# Recognition of a helix and its neighboring loops on an alphaproteobacterial arginase

A phenylalanine projects from a helix of this arginase from Alphaproteobacteria, next to a proline and close to loops bearing acidic side chains. This patch was the target site for a 63-residue minibinder.

Target sequence: MNANWLVTPFFFDERDERLKEAVPLPLSYTTNDSEGVVDRTPESLSKVHRPIADFVCSVVKQSRVPVSIAGDCAASLPVMAGLQRAGLEPILVWLDAHGDFNTLETSPSGFLGGMPLAMMVGRGDLLIAQKSGQTPVLEEDVWLIGARDLDPFEEVALGSSQINRRSLDSLDELVFDRQVYLHVDNDIIDAEDVPANNYPVPNGPSLSETIEKCMTFAARNSICAVSLSGWNGYLDHDGRTGRACQKLLSSIVSAAR

Starting binder sequence: VPKEPIPAPDLERLRQARNQDELRRAYLATKAANPNLDDPSVQEVRRVTRESLARIAREEAAR

Predicted complex (target, then binder):
């Protein structure tokens, strides 16, 4: 895989410079050091998101694969926007312990980070997705992998949707005739292996199991983009979570065609 | 500055819901009545609602 790396050192409007530590040494990377993001409004977030879409589109047009690292899963929206602008319509494979399928109605807390997959497929408030340039993807083109901590009415919404739900155990059985965008929220991994997460979930697959399944998947499919989110550098005092994310991304890229 | 305690969520209404429509109404009413719950209270509402959803699903499957 001929990969170009982007680090977006933001969790929404909050800067996190440690996210670059997920890039495998000694690889070079571009930093999205966007100015003027001051809150979580669509206008403000678009200042972080638009450079992601621009990077992704440019890399794809050079026949290379973008790898996008950010603090939150809403950064997947501009990755998809960049792929769409480059004329791609990939299958979306979304690895996450959560659903990210909430809207304001279903969310118990209103937390924006629980909504990006819903936005991706055109549900809820779409202004963030629209300002990134993303247009809704078909629900049947989405595979949600490893979700194990769902809100009650999020689960109802997923159950009535066309979203394909699978466990991590079955990931290596998936082979698509289309290009794939692989998005990873690292909280899919058991909280013991990735403790520096805002929303850690216990009783998940180990780092080793996740790496093995992702490598087999990447070897069997045509990956057009990879993204990783969910890791919080301010909580990663011993660097253990950052190294886990680095190893996972390195393994995916090395296995991919 | 409020001097009164924040009202507790009506968990019993969530527990007593007999079908998904009643549970959804109870859930939305809980959110409207309790817009600023602390994190442990949000998790308790999630847990009770999830238990009721599972109970309702089991009861519907048994019909």
């Amino acid at each position: 895989m001929n990969a170009n790396w982007l680090v977006t050192p933001f969790f929404f409007d909050e800067r996190d410079e440690r996210l670059k530590e997920a890039v495998p040494l000694p690889l070079s990377y571009t930093t999205n050091d966007s100015e003027g993001v001051v809150d979580r409004t669509p206008e403000s977030l678009s200042k972080v998101h638009r450079p992601i879409a621009d990077f992704v589109c440019s890399v794809v047009k050079q026949s290379r694969v973008p790898v996008s690292i950010a603090g939150d899963c809403a950064a997947s929206l501009p990755v998809m926007a960049g792929l769409q602008r480059a004329g791609l319509e990939p299958i979306l494979v979304w690895l996450d312990a959560h659903g990210d399928f909430n809207t304001l109605e279903t969310s118990p807390s209103g937390f924006l980070g629980g909504m990006p997959l819903a936005m991706m497929v055109g549900r809820g408030d779409l202004l963030i997705a629209q300002k990134s340039g993303q247009t809704p993807v078909l629900e049947e083109d989405v595979w949600l992998i490893g979700a194990r901590d769902l809100d009650p009415f999020e689960e109802v919404a997923l159950g009535s949707s066309q979203i394909n739900r699978r466990s991590l155990d079955s990931l290596d059985e998936l082979v698509f005739d289309r290009q794939v965008y692989l998005h990873v929220d690292n909280d899919i991994i058991d909280a013991e292996d990735v403790p520096a997460n805002n929303y850690p979930v216990p009783n998940g697959p180990s780092l080793s199991e996740t790496i093995e399944k992702c490598m087999t998947f990447a070897a069997r499919n045509s990956i057009c983009a990879v993204s990783l989110s969910g890791w919080n550098g301010y909580l990663d005092h011993d660097g253990r979570t950052g190294r886990a994310c680095q190893k996972l991304l390195s393994s995916i890229v090395s296995a991919a065609r | 500055v409020p001097k009164e305690p924040i009202p507790a969520p009506d968990l019993e209404r969530l527990r007593q819901a007999r079908n998904q429509d009643e549970l959804r109404r109870a859930y939305l009413a809980t959110k409207a009545a309790n817009p600023n719950l602390d994190d442990p209270s949000v998790q308790e509402v999630r847990r009770v609602t999830r238990e009721s959803l599972a109970r309702i699903a089991r009861e519907e499957a048994a019909r």

Every structure described here was predicted, and every outcome was inferred from those predictions without experimental measurement.

In the starting model, binder residues L23, R24 and Y27 of helix 2 and T49 and L53 of helix 3 surrounded the phenylalanine, target F153. Binder Y27, K31 and V42 met the target's L104–P108 loop, while binder R46 and R50 engaged its D149–D151 loop. Each trial made one mutation in the baseline, meaning the best design up to that point. All mutations were in the binder.

## Helix 3 at the aspartate loop

The first trial, R46N, was computed to be about neutral, and the starting design remained the baseline. The arginine had formed salt bridges with target D149 and D151 and rested against P108 and D151, whereas asparagine touched only target P152. Binder Y27 and R50 also gained contact with that proline, and R50 paired with target E155. Meanwhile binder L53 left the proline, and hydrogen bonds from binder Y27 and K31 to the backbone of target T106 and E105, respectively, disappeared. The gains may have offset the losses.

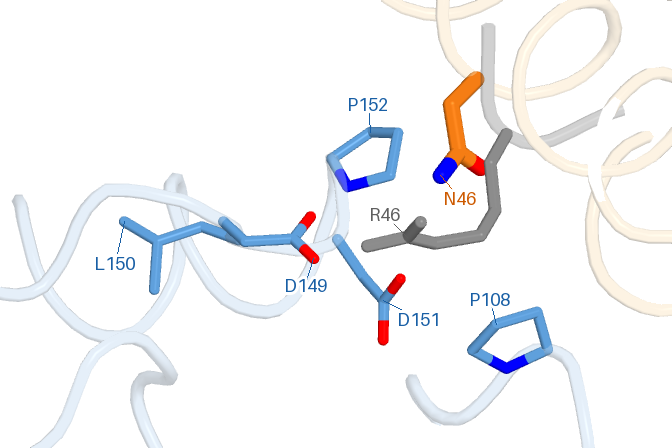
R46N beside target P108, D149, D151 and P152, with the old side chain in gray, the new one in orange and target residues in blue. These views use one predicted model apiece and draw its polar contacts as dashes; the discussion ignores those that don't recur across predictions.

## The residues around target F153

L23R underperformed the baseline in silico and was dropped. The leucine had lain against the ring of target F153, but the arginine variant could not be placed reliably on the target. A charged group was probably a poor substitute for a compact hydrocarbon at this nonpolar contact.

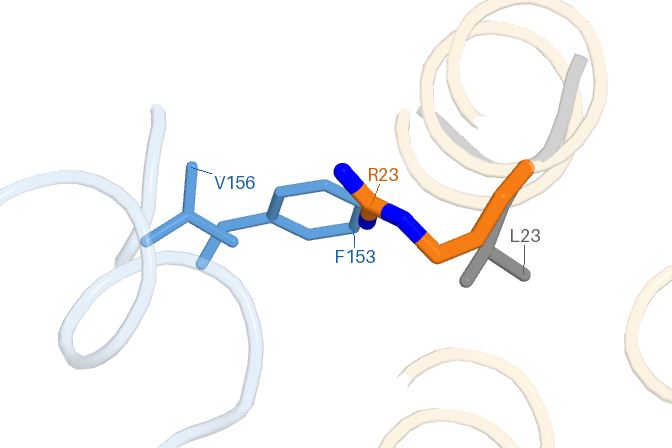
L23R laid onto the earlier design's pose, with target F153 and V156.

Y27R was computed to be strongly unfavorable. The tyrosine had linked two parts of the site, touching target T106 and F153 while hydrogen bonding to the T106 backbone. With arginine, the prediction gave no dependable binding mode. Arginine can donate hydrogen bonds, so the missing feature was plausibly the broad, rigid aromatic ring.

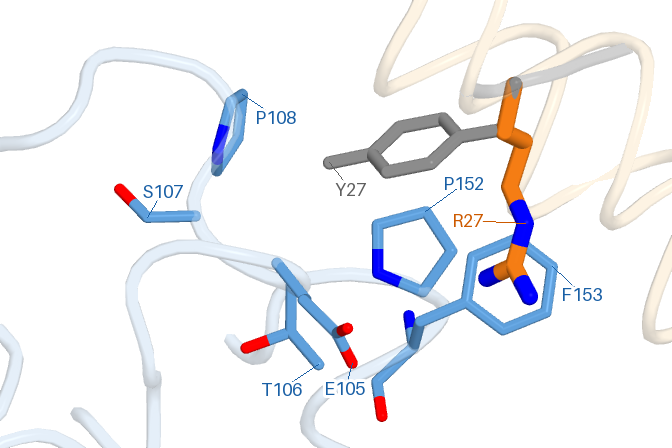
Y27R superimposed on the earlier pose, near target T106, P108 and F153.

The next trial, L23W, underperformed by a wide margin in silico. The leucine's contact with target F153 gave way to an uncertain complex. Tryptophan is largely nonpolar but much bigger than leucine, so this result and that of L23R together suggested limited room at position 23.

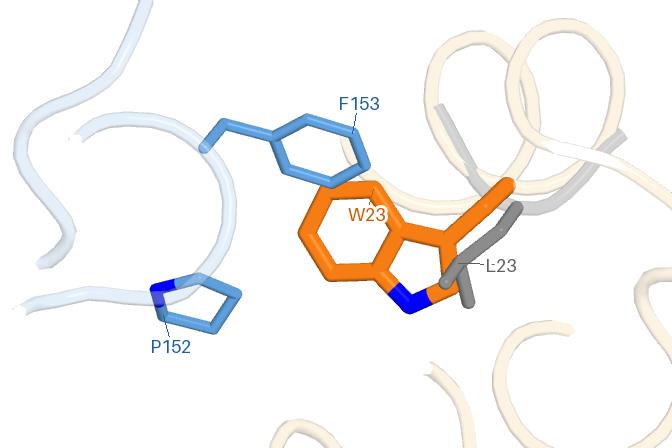
L23W overlaid on the earlier pose, beside target P152 and F153.

Y27I was also computed to be highly unfavorable, and the binder's position became unclear. Isoleucine kept hydrophobic character, but it is short, branched near the backbone and without a hydrogen-bonding group. It probably could not span target T106 and F153 as the tyrosine had.

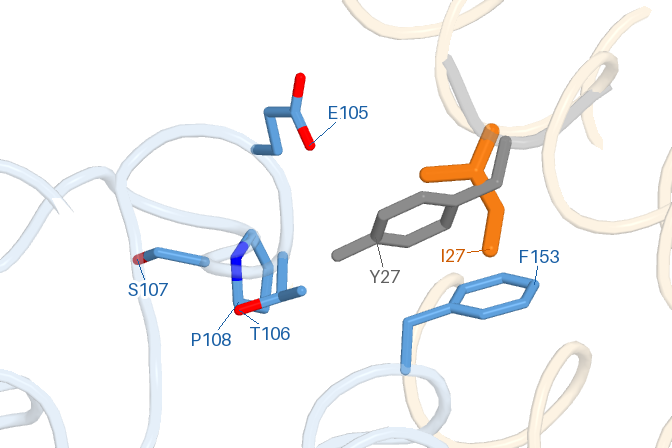
Y27I placed on the earlier pose, with target T106, S107, P108 and F153.

On helix 3, T49Y greatly underperformed the baseline in silico. The small threonine had fitted against target P152 and F153, and no trustworthy arrangement emerged with tyrosine. A large ring there may have held the helix away from the target surface.

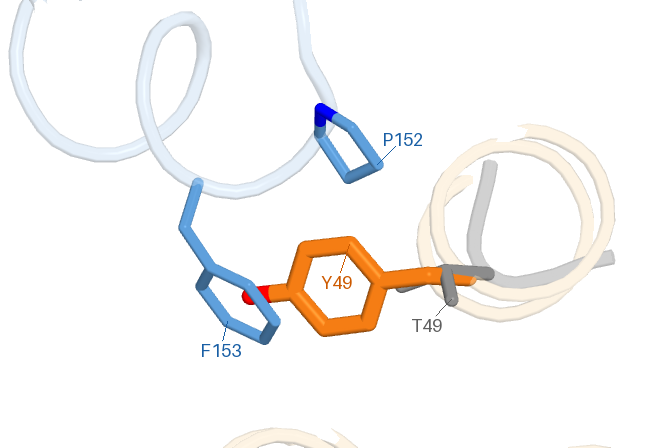
T49Y laid onto the earlier pose, next to target P152 and F153.

R24M made little computed difference and was not kept. Methionine lay against target F153 as arginine had done. That contact apparently needed only the nonpolar stretch common to both side chains, with the positive charge contributing little.

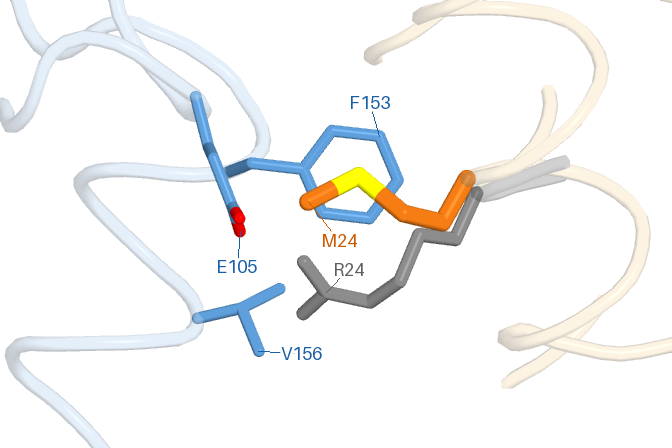
R24M with target E105, F153 and V156.

## Position 46 between the loops

R46K performed about level with the baseline in silico and was not adopted. Lysine preserved the salt bridges to target D149 and D151, while its packing shifted from target P108 and D151 to P152. Binder Y27 exchanged its hydrogen bond to target T106 for one to D151 and reached P152, and binder L28 met target P108. Binder K31 lost its bonds to the backbone of target L104 and E105. Either basic residue seemed able to complement the aspartates.

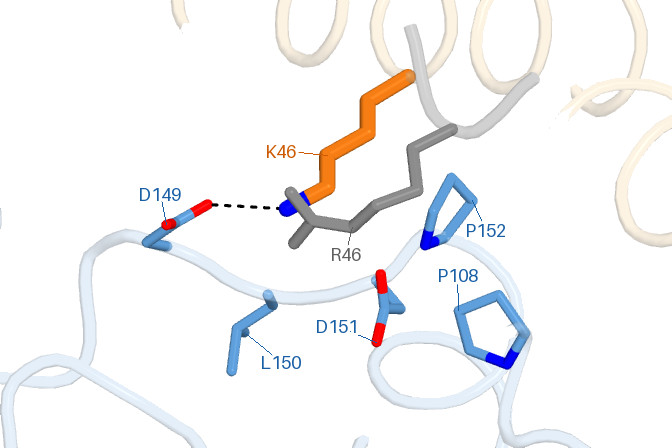
R46K among target P108, D149, D151 and P152.

Removing the side chain, with R46G, was computed to be unfavorable and left the complex poorly defined. Lost salt bridges were an incomplete explanation, because asparagine had been tolerated without them. Glycine offers almost no packing surface and tends to destabilize helices, and either property could have contributed.

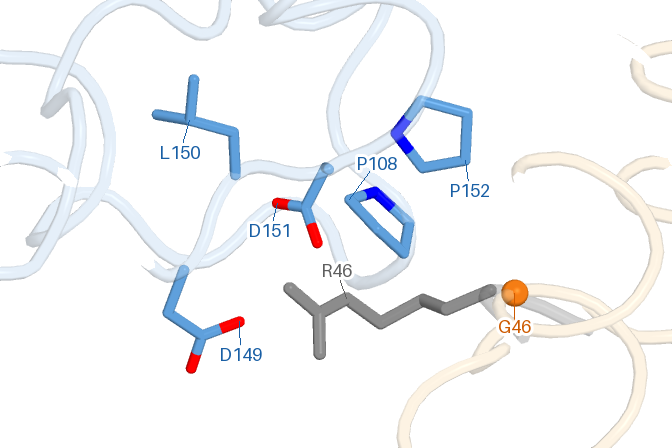
R46G with target P108 and D149 through P152.

## Helix 2 at target P108

K31F outperformed the starting design in silico and became the new baseline. Lysine had donated hydrogen bonds to the backbone of target L104, E105 and S107, whereas phenylalanine settled against target P108. Aromatic rings pack well on proline, and this contact may have been worth more than polar bonds that compete with water.

The surrounding contacts changed too. Binder R24 gained a hydrogen bond to the backbone of target E105, and binder Y27 moved its hydrogen bond from target T106 to D151 while touching P152. Binder R46 and L53 lost contact with target P108 and P152, respectively.

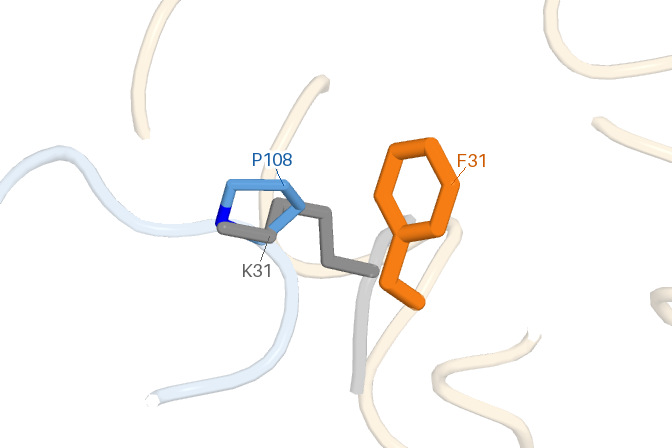
K31F beside target P108, with the old binder laid onto the new pose.

Made on that baseline, Y27W was computed to be favorable and was carried forward with F31. The tyrosine had touched target P108, P152 and F153 and hydrogen bonded to D151. Tryptophan packed against all of these residues and donated a hydrogen bond to the backbone of target T106. Binder L28 gained contact with target E105 and T106, and binder L53 returned to target P152, although binder P35 and L37 parted from target S109 and P108.

Set beside the arginine and isoleucine variants, this result suggested that position 27 suited an aromatic ring bearing a hydrogen-bond donor. The larger indole apparently filled the space between the loops more fully.

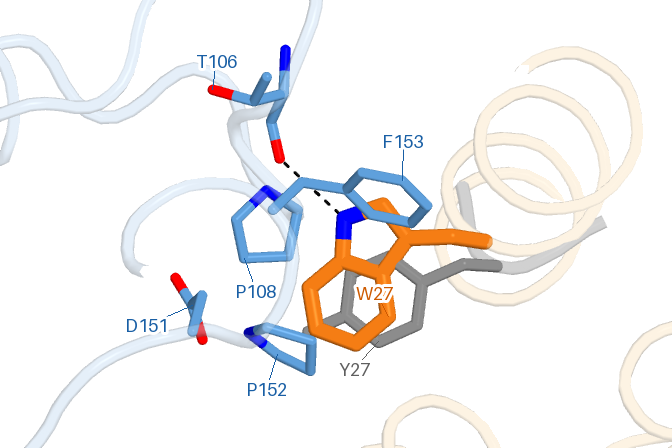
Y27W among target T106, P108, D151, P152 and F153.

## Helix 1, outside the contact surface

Q16R left the computed performance essentially unchanged, so glutamine stayed. Neither side chain made a persistent contact with the target, consistent with a position that had little influence on recognition.

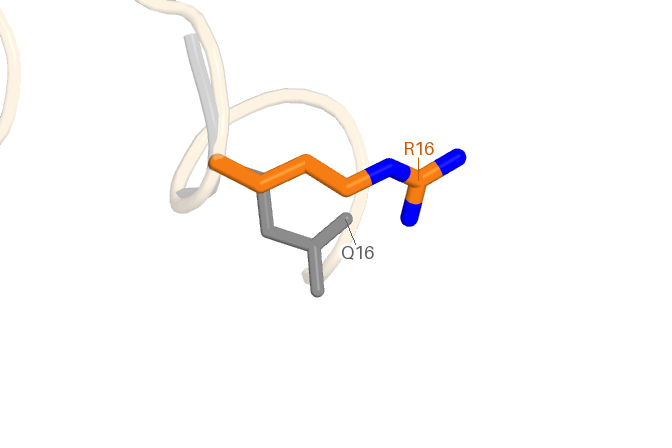
Q16R, with no target residue near enough to be drawn.

A8S outperformed the baseline in silico and was retained alongside W27 and F31. Neither alanine nor serine engaged the target in any steady way, and the contacts did not explain the gain.

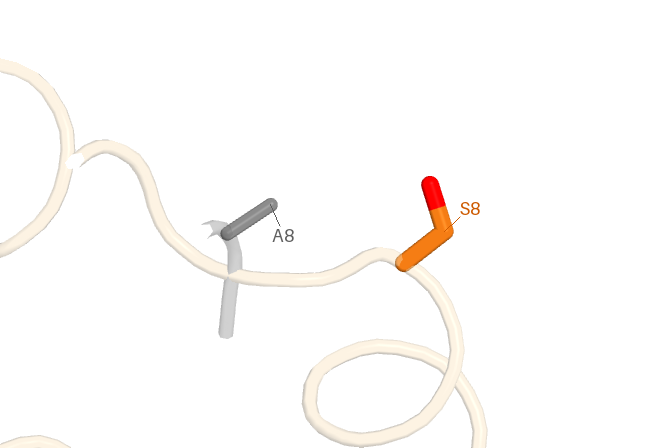
A8S, with the old binder laid onto the new pose and no target residue close enough to show.

## The acidic borders of the site

The charge reversal R24E was computed to be strongly unfavorable. Glutamate still touched target F153, but it could not donate the arginine's hydrogen bond to the backbone of target E105. Binder W27 also lost its bond to target T106, and binder L28 and R46 lost their packing against target E105 and P152, respectively. Binder Q20 gained contact with target F153. Since uncharged methionine had been tolerated earlier, repulsion from the acidic surface around target E105 was a likely cause.

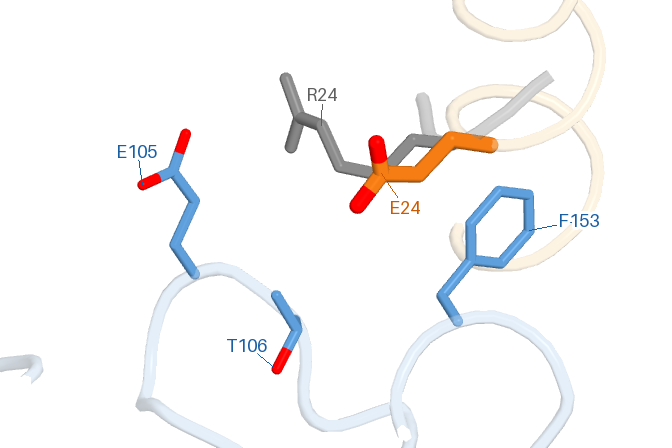
R24E near target E105, T106 and F153.

R46L underperformed severely in silico. Arginine had paired with target D149 and D151 and leaned on P152, while the leucine variant had no reliable placement. Lysine and asparagine had been tolerated on the starting design, and glycine had not. The series therefore pointed to a need for a polar side chain, perhaps because leucine would shield the aspartates from water without offering them a partner.

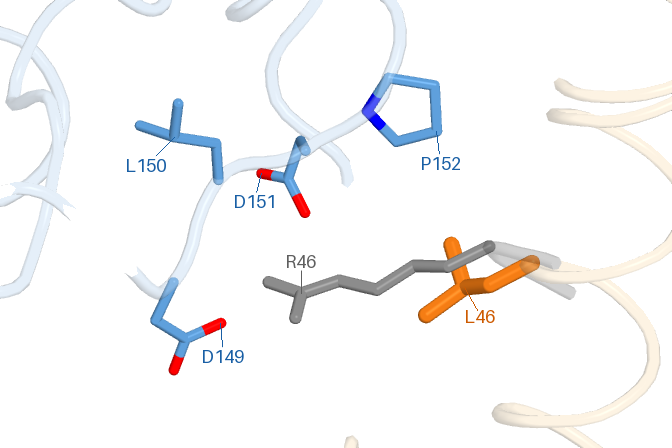
R46L superimposed on the earlier pose, with target D149, L150, D151 and P152.

For L28H, the computed effect was highly unfavorable. Leucine had rested against target E105 and T106. Histidine kept the E105 contact and added a hydrogen bond to its backbone, but no longer touched T106. Lost nonpolar packing and the cost of burying a polar ring may have outweighed the new bond, although these modest changes did not fully account for so large a decline.

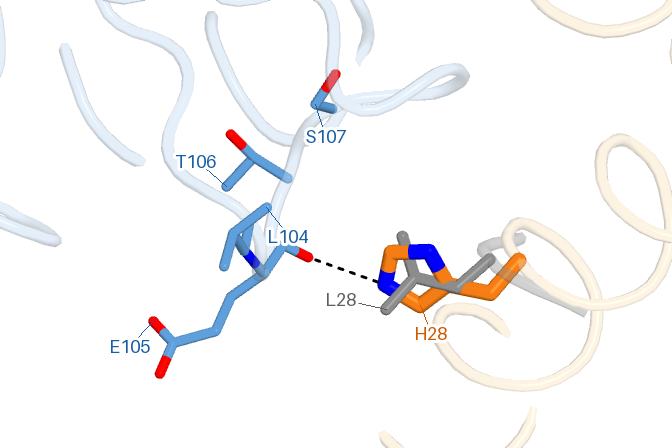
L28H along target L104, E105, T106 and S107.

R24L was computed to be roughly neutral, and the baseline kept its arginine. Leucine gave up the hydrogen bond to the backbone of target E105, retained contact with F153 and added one with T106. Binder L28 also lost contact with target E105. Both of these losses had occurred with glutamate as well, which strengthened the inference that negative charge was the liability at position 24.

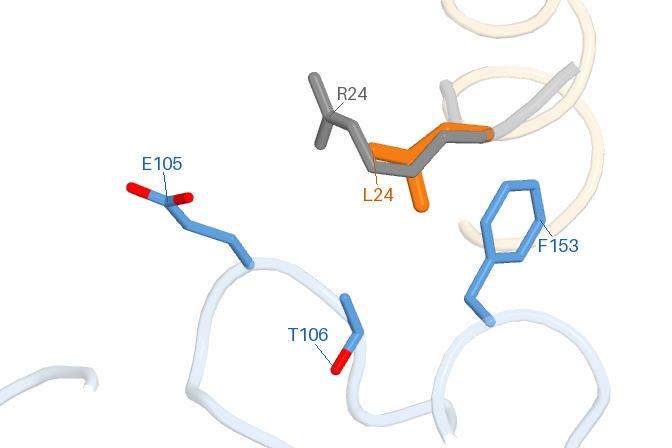
R24L beside target E105, T106 and F153.

## The assembled interface

The best design carried A8S, Y27W and K31F. It far outperformed the starting binder in silico, and its interface was predicted with confidence.

Final binder sequence: VPKEPIPSPDLERLRQARNQDELRRAWLATFAANPNLDDPSVQEVRRVTRESLARIAREEAAR

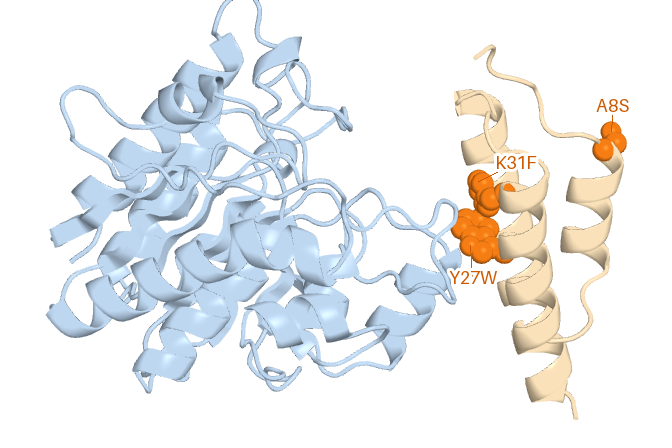
The whole final complex, with the target in pale blue, the binder in pale orange and the side chains that differ from the start as orange spheres.

The predictions favored a close nonpolar fit around target P152 and F153, supplied by binder L23, W27, T49 and L53. Position 27 did best as a large aromatic hydrogen-bond donor that reached both loops. Along the target's L104–P108 loop, phenylalanine at binder position 31 and leucine at 28 were preferred to the polar alternatives tried, even though those formed hydrogen bonds. Serine at binder position 8 was favored for reasons the interface did not reveal.

Facing the target's aspartates, binder position 46 suited a polar side chain, with arginine, lysine and asparagine comparable on the starting design. Binder R50 added a salt bridge to target E155 and a hydrogen bond to the L150 backbone, although neither it nor binder L53 was varied. Binder position 24 accepted arginine, methionine or leucine, each able to lie against target F153. The predictions disfavored bulky replacements at binder positions 23 and 49, loss of the aromatic ring at 27, histidine at 28, negative charge at 24, and glycine or leucine at 46.